# Designing a minibinder for the ribonuclease P protein of Lactococcus lactis

The target is the protein component of ribonuclease P from Lactococcus lactis subsp. cremoris, which helps a catalytic RNA trim precursor tRNAs. Its binding site lies where a helix meets a beta sheet, with basic residues along the edges.

Target sequence: MAIKKTYRVKRSKDFDQIFSAKHSFANKRFVVYKLNTNQPHFRVGLSVSKKLGHAVLRNRIKRLLRHAVAEFKPYLVDEDFVIIARSGVETLSFEEVKKNLRHVLKLSKIYVDGEND

Starting sequence of the 75-residue helical binder: QNEFERLFADYFAFVLDQADNDDEALEWLTSLFARNGVAKNLDDPAVRRKLRRIVAKGKEDPDEGAREMLRIVRQ

Predicted structure:
């Protein structure tokens, strides 16, 4: 398991607060919504729309995102955020997923003090 | 292009992805509307039937589902 449960946003109220803050950032492959909740560490939610494909494909995409976030963990600020995969993500290699995700996380200032792409 | 409508479309698709079934998604969405003071009778069975249909169809077309749900909630 790439990310422990304590690093995951789980409650609908928590997701609602993140979206209601309206702090959104996007690139071609991802949208990120964030909220500073003064947590002792980051918490992440992942979303892959059902229109991107069947469950097997969506689960693969979520798994790649979890592995990428786990690699980025030392560089992530202590905020709540939701990562939404956009159309085209399903065609990317793991390295391309990481590059695009890092880019949007830097744009949102969630990823700091680390590897540049 | 309405920024709120874009936000709600993202949120609607997210709820459908996270929920285990249509009833859970509907409860999540209706709880959001209730918490935000949206003036709509969410306990009306006719309204709930419409919302349930929108959730079911939204799995195939989340953008249209979101637009349709906003129309109902704004009435």
């Amino acid at each position: 398991m790439a990310i422990k449960k304590t690093y995951r946003v789980k409650r609908s109220k928590d997701f609602d607060q993140i979206f209601s803050a309206k702090h959104s950032f996007a690139n071609k492959r991802f949208v990120v919504y964030k909220l500073n909740t003064n947590q002792p560490h980051f918490r992440v939610g992942l979303s892959v729309s059902k229109k991107l494909g069947h469950a097997v494909l969506r689960n693969r995409i979520k798994r790649l995102l979890r592995h990428a976030v786990a690699e980025f963990k030392p560089y992530l600020v202590d905020e709540d955020f939701v990562i939404i995969a956009r159309s085209g993500v399903e065609t990317l290699s793991f390295e391309e997923v990481k590059k695009n995700l890092r880019h949007v996380l830097k744009l949102s200032k969630i990823y700091v003090d680390g590897e540049n792409d | 292009q309405n920024e709120f409508e874009r936000l709600f479309a993202d949120y609607f698709a997210f709820v459908l992805d996270q929920a285990d079934n249509d009833d859970e998604a509907l409860e999540w969405l209706t709880s959001l509307f209730a918490r935000n003071g949206v003036a709509k009778n969410l306990d009306d069975p006719a309204v709930r039937r419409k919302l349930r249909r929108i959730v079911a169809k939204g799995k195939e077309d989340p953008d249209e589902g979101a637009r349709e749900m906003l129309r109902i909630v704004r009435q």

On the target, Phe15 and Phe19 of the helix form a hydrophobic patch with Tyr33, Val82 and Ile84 of the sheet. Ser12, Asp16, Ser20 and Lys22 provide a polar border. The site also takes in the stretch from Leu46 to Lys51, along with Arg58 and Lys62.

The starting binder lays helix 1 across the patch. Helix 2 faces target Ser12 and Asp16, while helices 3 and 4 reach target Lys50 and Lys51.

Every structure and every effect on binding described here is computed, not measured. Each design is compared with the parent sequence, meaning the best one so far, and its changes are carried forward only if it comes out ahead.

## Design 1: D17L

With D17L, predicted binding is weaker. In helix 1 of the parent sequence, Asp17 forms a salt bridge with target Lys62 and a hydrogen bond to the backbone of target Val48. Leucine is similar in size but its side chain can make neither interaction, which probably explains the loss. The variant cannot be placed reliably on the target.

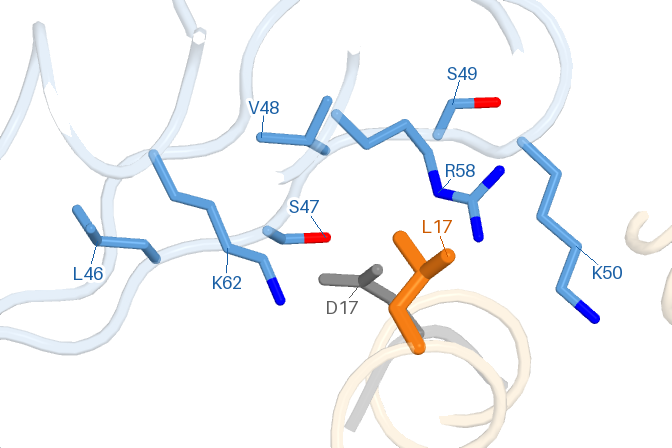
D17L, with the old side chain in gray, the new one in orange, and target residues including Val48, Arg58 and Lys62 in blue. In every panel, a dashed line is a polar contact in that particular model; a bond that most other predictions lack is treated as absent in the text.

## Design 2: D10N

D10N comes out behind in the prediction. Binder Asp10, in helix 1, hydrogen-bonds to target Tyr33 and rests against Ile84. Asparagine keeps the shape but removes the charge, and the binder's placement becomes uncertain. A carboxylate may be the better acceptor for the tyrosine hydroxyl, and may better suit this basic protein.

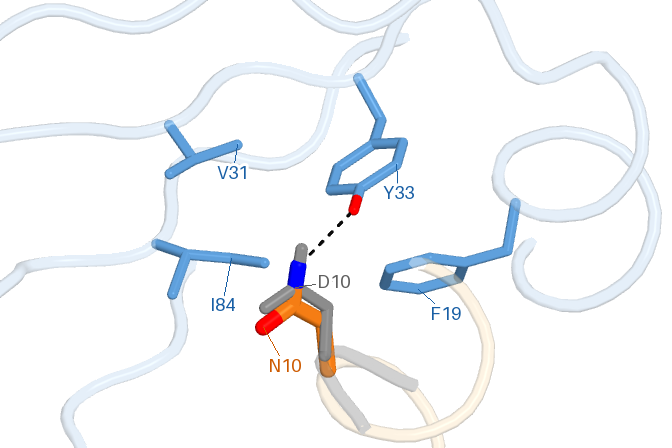
D10N beside target Phe19, Val31, Tyr33 and Ile84.

## Design 3: F14L

F14L is predicted to boost binding and is carried forward. Binder Phe14 projects from helix 1 toward target Phe15, Phe19, Ser47 and Val82. Leucine keeps all of these except Val82, and binder Tyr11 and Gln18 now reach target Phe15. The smaller hydrophobic side chain plausibly lets its neighbors settle onto the patch.

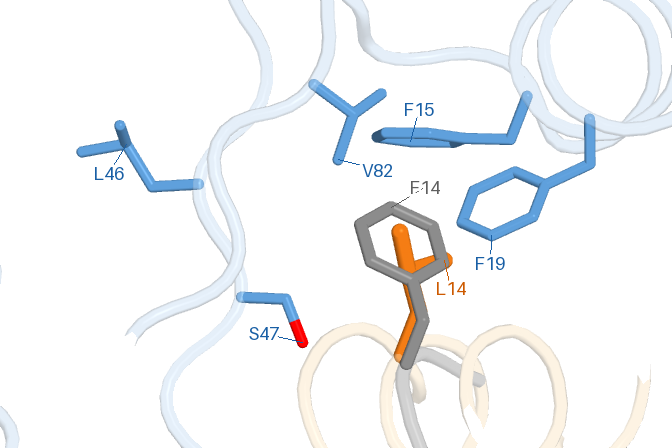
F14L among target Phe15, Phe19, Ser47 and Val82.

## Design 4: K59Y

After K59Y, computed binding goes down. Binder position 59, in helix 3, lies against target Lys50 whether it holds lysine or tyrosine. Removing a positive charge beside a lysine might look helpful, and the contacts do not explain the decline.

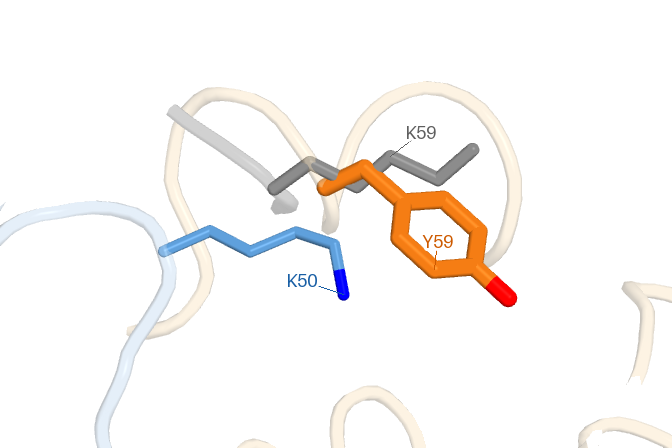
K59Y next to target Lys50.

## Design 5: L7M+R53E

L7M+R53E comes out ahead in the prediction, and both changes join the parent sequence. In helix 1, methionine keeps leucine's contacts with target Phe19 and Tyr33 but gives up Lys22. Binder Glu3 now meets that lysine, and binder Asp10 gains contact with target Phe19.

Position 53, in helix 3, has no lasting target contact before or after. Flexible methionine may fit the aromatic rings better, or the charge reversal may favor a basic target from a distance. Neither change can be credited alone.

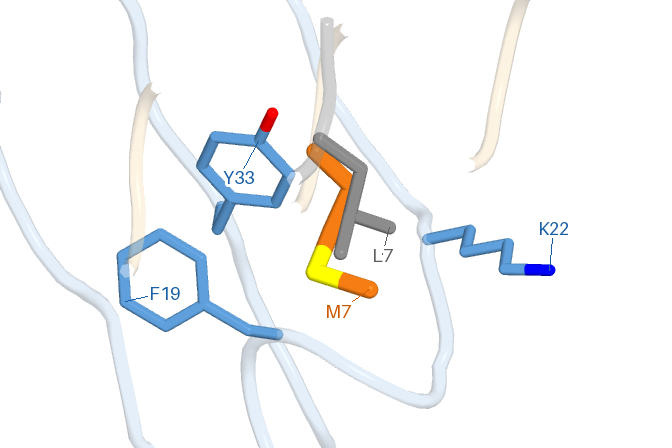
L7M with target Phe19, Lys22 and Tyr33.

## Design 6: D17S+N36D

With D17S+N36D, predicted binding is greatly reduced. Binder Ser17 loses aspartate's bonds to target Val48 and Lys62 and only grazes Leu46 and Ser47. In helix 2, Asp36 loses asparagine's faint contact with target Asp16 and Ser20. Packing by binder Glu3, Asp10 and Pro62 also disappears. The missing salt bridge is a likely cause, as with D17L, though repulsion between binder Asp36 and target Asp16 could contribute.

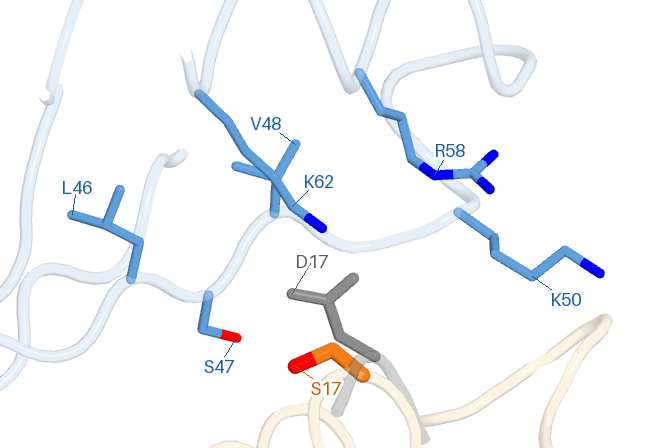
D17S near target Leu46, Ser47, Val48 and Lys62.

## Design 7: M7S+E60D

M7S+E60D falls far behind in the prediction. Binder Ser7 hardly reaches target Phe19 and Tyr33, which methionine covers, and Asp60 in helix 3 loses glutamate's marginal contact with target Lys51. Binder Leu16 gains a backbone hydrogen bond to target Lys50, but the packing that Glu3 and Asp10 acquired in design 5 is lost. Uncovering the aromatic patch seems the likelier cause, although the changes are not tested separately.

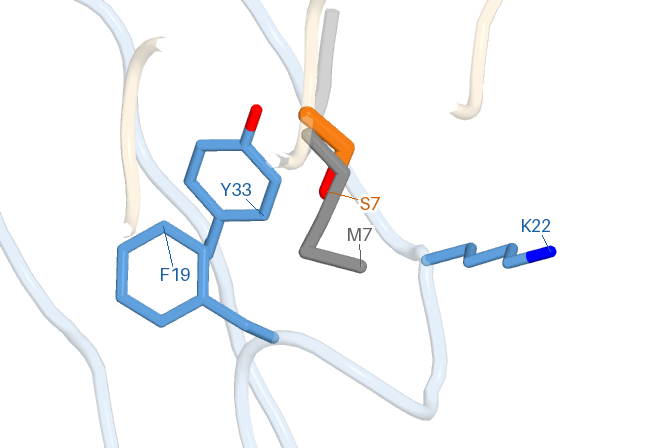
M7S facing target Phe19, Lys22 and Tyr33.

## Design 8: D10L+R35W

For D10L+R35W, computed binding goes down sharply. The parent sequence has a hydrogen bond from Asp10 to target Tyr33, and a salt bridge from Arg35 in helix 2 to target Asp16. The hydrophobic replacements cannot reproduce these pairings, and either loss could matter. No dependable arrangement of the complex emerges, so the new contacts are unknown.

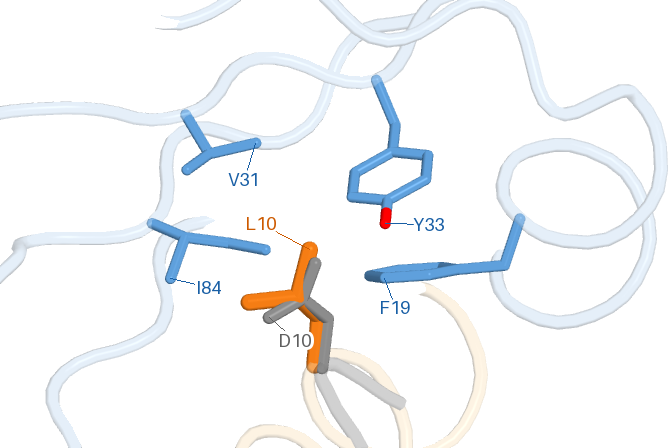
D10L laid onto the earlier design's pose, near target Phe19, Tyr33 and Ile84.

## Design 9: A39G

With A39G, predicted binding is improved, and the change is kept. Position 39 sits in a binder loop, where neither residue makes sustained contact with the target. Nearby, however, binder Asn36 gains a hydrogen bond to target Ser20. Glycine allows backbone angles that alanine disfavors, so it may let the end of helix 2 adjust.

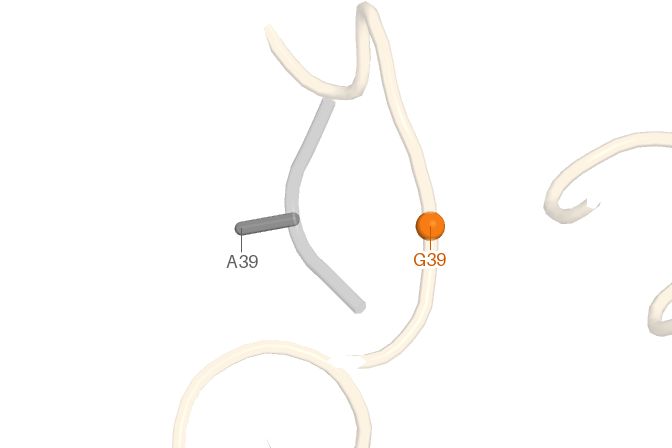
A39G, with the old binder laid onto the new pose and no target residue close enough to draw.

## Design 10: S31E+L32H

S31E+L32H leaves predicted binding essentially unchanged. In the parent sequence, both helix 2 positions only brush the target. Glu31 now hydrogen-bonds to target Ser12, while binder His32 and Asn36 bond to target Asp16. Exposed polar groups already bond to water, so exchanging those partners may bring little net gain. The pair is not retained.

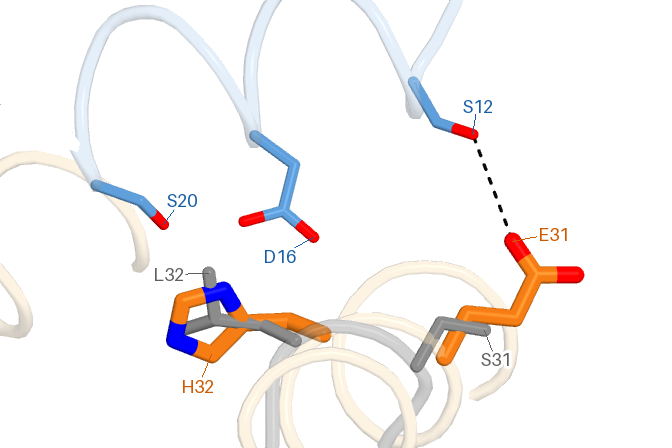
S31E+L32H opposite target Ser12, Asp16 and Ser20.

## Design 11: K59N

K59N comes out about level with the parent sequence in the prediction. Asparagine turns a glancing contact with target Lys50 into packing and a hydrogen bond. Binder Leu16 also gains a backbone hydrogen bond to that lysine, and binder Asp17 pairs with target Arg58, while binder Phe4 loses target Lys22. The gains may be small, or offset by that loss.

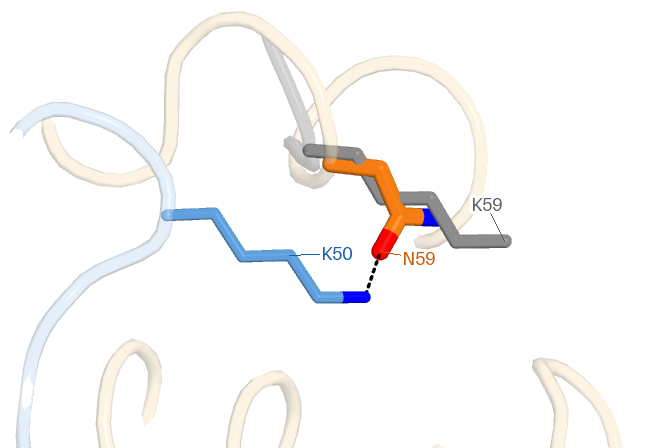
K59N alongside target Lys50.

## Design 12: L14E+D63A

L14E+D63A is predicted to diminish binding severely. Binder Leu14 sits against target Phe15 and Phe19, and Asp63 in helix 4 forms a salt bridge with target Lys51. The variant has no well-defined position on the target. Burying glutamate's charge against the phenylalanines is probably costly, and alanine cannot form the salt bridge, but their shares of the effect are unknown.

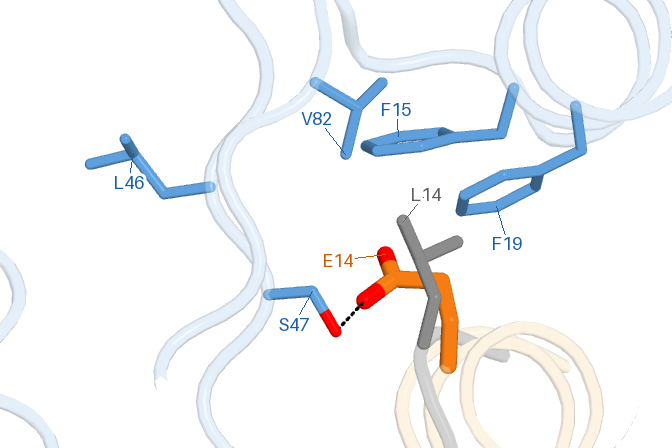
L14E amid target Phe15, Phe19, Ser47 and Val82.

## Design 13: N36H

With N36H, computed binding stays about the same. Histidine preserves the hydrogen bond from binder Asn36 to target Ser20 and adds one to target Asp16. As in design 10, extra hydrogen bonding along this polar border appears to be worth little.

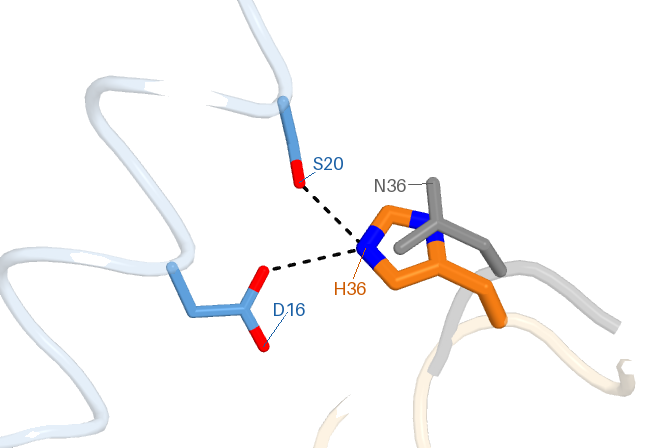
N36H beside target Asp16 and Ser20.

## Design 14: M7V+D17I

M7V+D17I makes predicted binding much weaker. Binder Val7 touches target Phe19, Lys22 and Tyr33, as Met7 does in the current parent sequence. Binder Ile17 lies against target Ser47 and Val48, but forfeits the backbone hydrogen bond and the salt bridge to target Lys62. Binder Phe4 and Asn36 also lose contacts. Suspicion falls mainly on position 17, given D17L, though valine's weaker preference for helices may add to the cost.

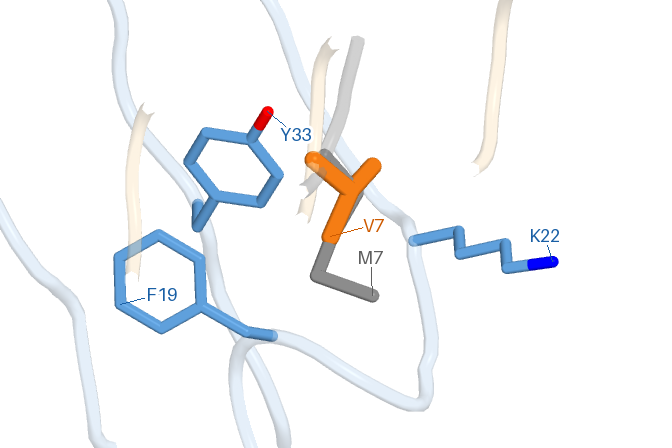
M7V against target Phe19, Lys22 and Tyr33.

## Design 15: W28R+S31P

With W28R+S31P, computed binding goes up, and both helix 2 changes are carried forward. Arg28 keeps tryptophan's contact with target Ser12 but not Phe15, and Pro31, like serine, only skims target Asp16. Binder Arg35 takes over from Asn36 in hydrogen-bonding to target Ser20, and loses its packing against Asp16 while keeping the salt bridge. Binder Gln18 loses its hydrogen bond to the backbone of target Leu46.

Proline often bends a helix and might reposition this one, but the contacts neither explain the improvement nor show which change produces it.

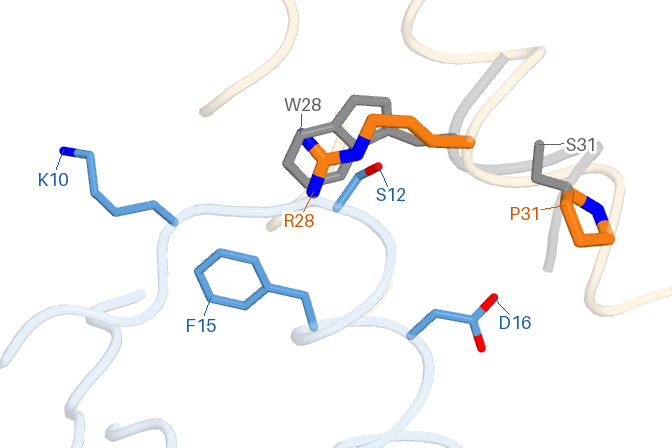
W28R+S31P near target Lys10, Ser12, Phe15 and Asp16.

## Design 16: Q18V

Q18V comes out far behind in the prediction. Binder Gln18, in helix 1, rests on target Phe15, whereas the valine variant cannot be positioned with confidence. The parent sequence already lacks the hydrogen bond to target Leu46, so its loss is an unlikely explanation. Short, beta-branched valine may instead fail to reach the ring, or may disturb the helix.

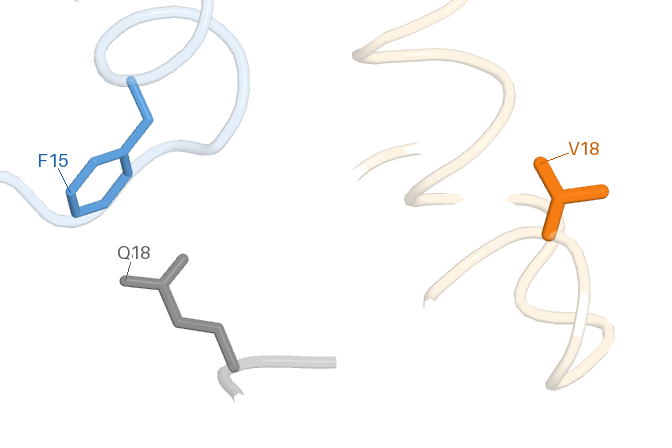
Q18V laid onto the earlier design's pose, beside target Phe15.

## Design 17: K59Q+D63E

After K59Q+D63E, predicted binding is about unchanged. Binder Gln59 replaces a light touch on target Lys50 with a hydrogen bond, much as asparagine does in design 11. Binder Glu63 maintains the salt bridge to target Lys51, suggesting that this flexible partner accepts either acidic side chain.

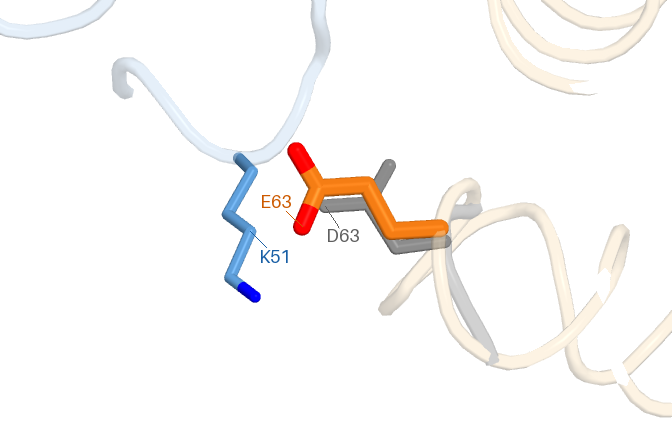
D63E with target Lys51.

## Design 18: E3R+F4L

E3R+F4L is predicted to diminish binding greatly. At the start of helix 1, Glu3 and Phe4 both lie against target Lys22. Their replacements scarcely reach it, and binder Met7 loses it too. Binder Arg6 also ends up near target Arg86, a like charge. Lost packing and added repulsion probably both contribute.

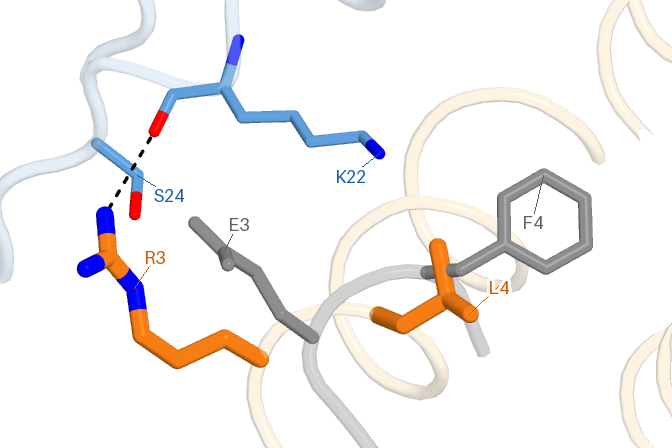
E3R+F4L next to target Lys22 and Ser24.

## The final sequence

The best overall is design 15, which carries L7M+F14L+W28R+S31P+A39G+R53E. Its predicted binding is far stronger than that of the starting binder, and its interface is modelled with confidence.

Final sequence: QNEFERMFADYFALVLDQADNDDEALERLTPLFARNGVGKNLDDPAVRRKLREIVAKGKEDPDEGAREMLRIVRQ

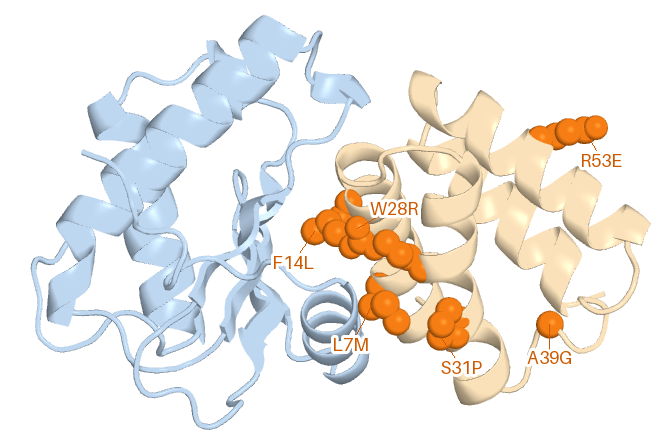
The whole final complex, with the target in pale blue, the binder in pale orange, and side chains that differ from the start as orange spheres.

## What this target wants from a binder

The predictions favor an interface carried by helix 1, with hydrophobic side chains fitted to target Phe15, Phe19 and Tyr33. Leucine is preferred over phenylalanine at binder position 14, accompanied by Met7, Tyr11 and the long side chain of Gln18.

Around this core, they favor aspartate at binder position 10 for target Tyr33, and at position 17 for target Lys62. Every design that replaces either aspartate comes out behind. Support is less direct, because it comes from paired changes, for binder Glu3 and Phe4 against target Lys22, binder Arg35 opposite target Asp16, and an acidic residue at binder position 63 for target Lys51. Glycine at loop position 39 helps without touching the target, while W28R+S31P and L7M+R53E are supported only as pairs.

The predictions argue against small polar or charged residues at binder positions 7 and 14, hydrophobic replacements for the key aspartates, valine at 18, tyrosine at 59, and possibly added positive charge near target Lys22. Extra hydrogen bonds from binder positions 31, 32, 36 and 59 are tolerated but bring no clear computed gain.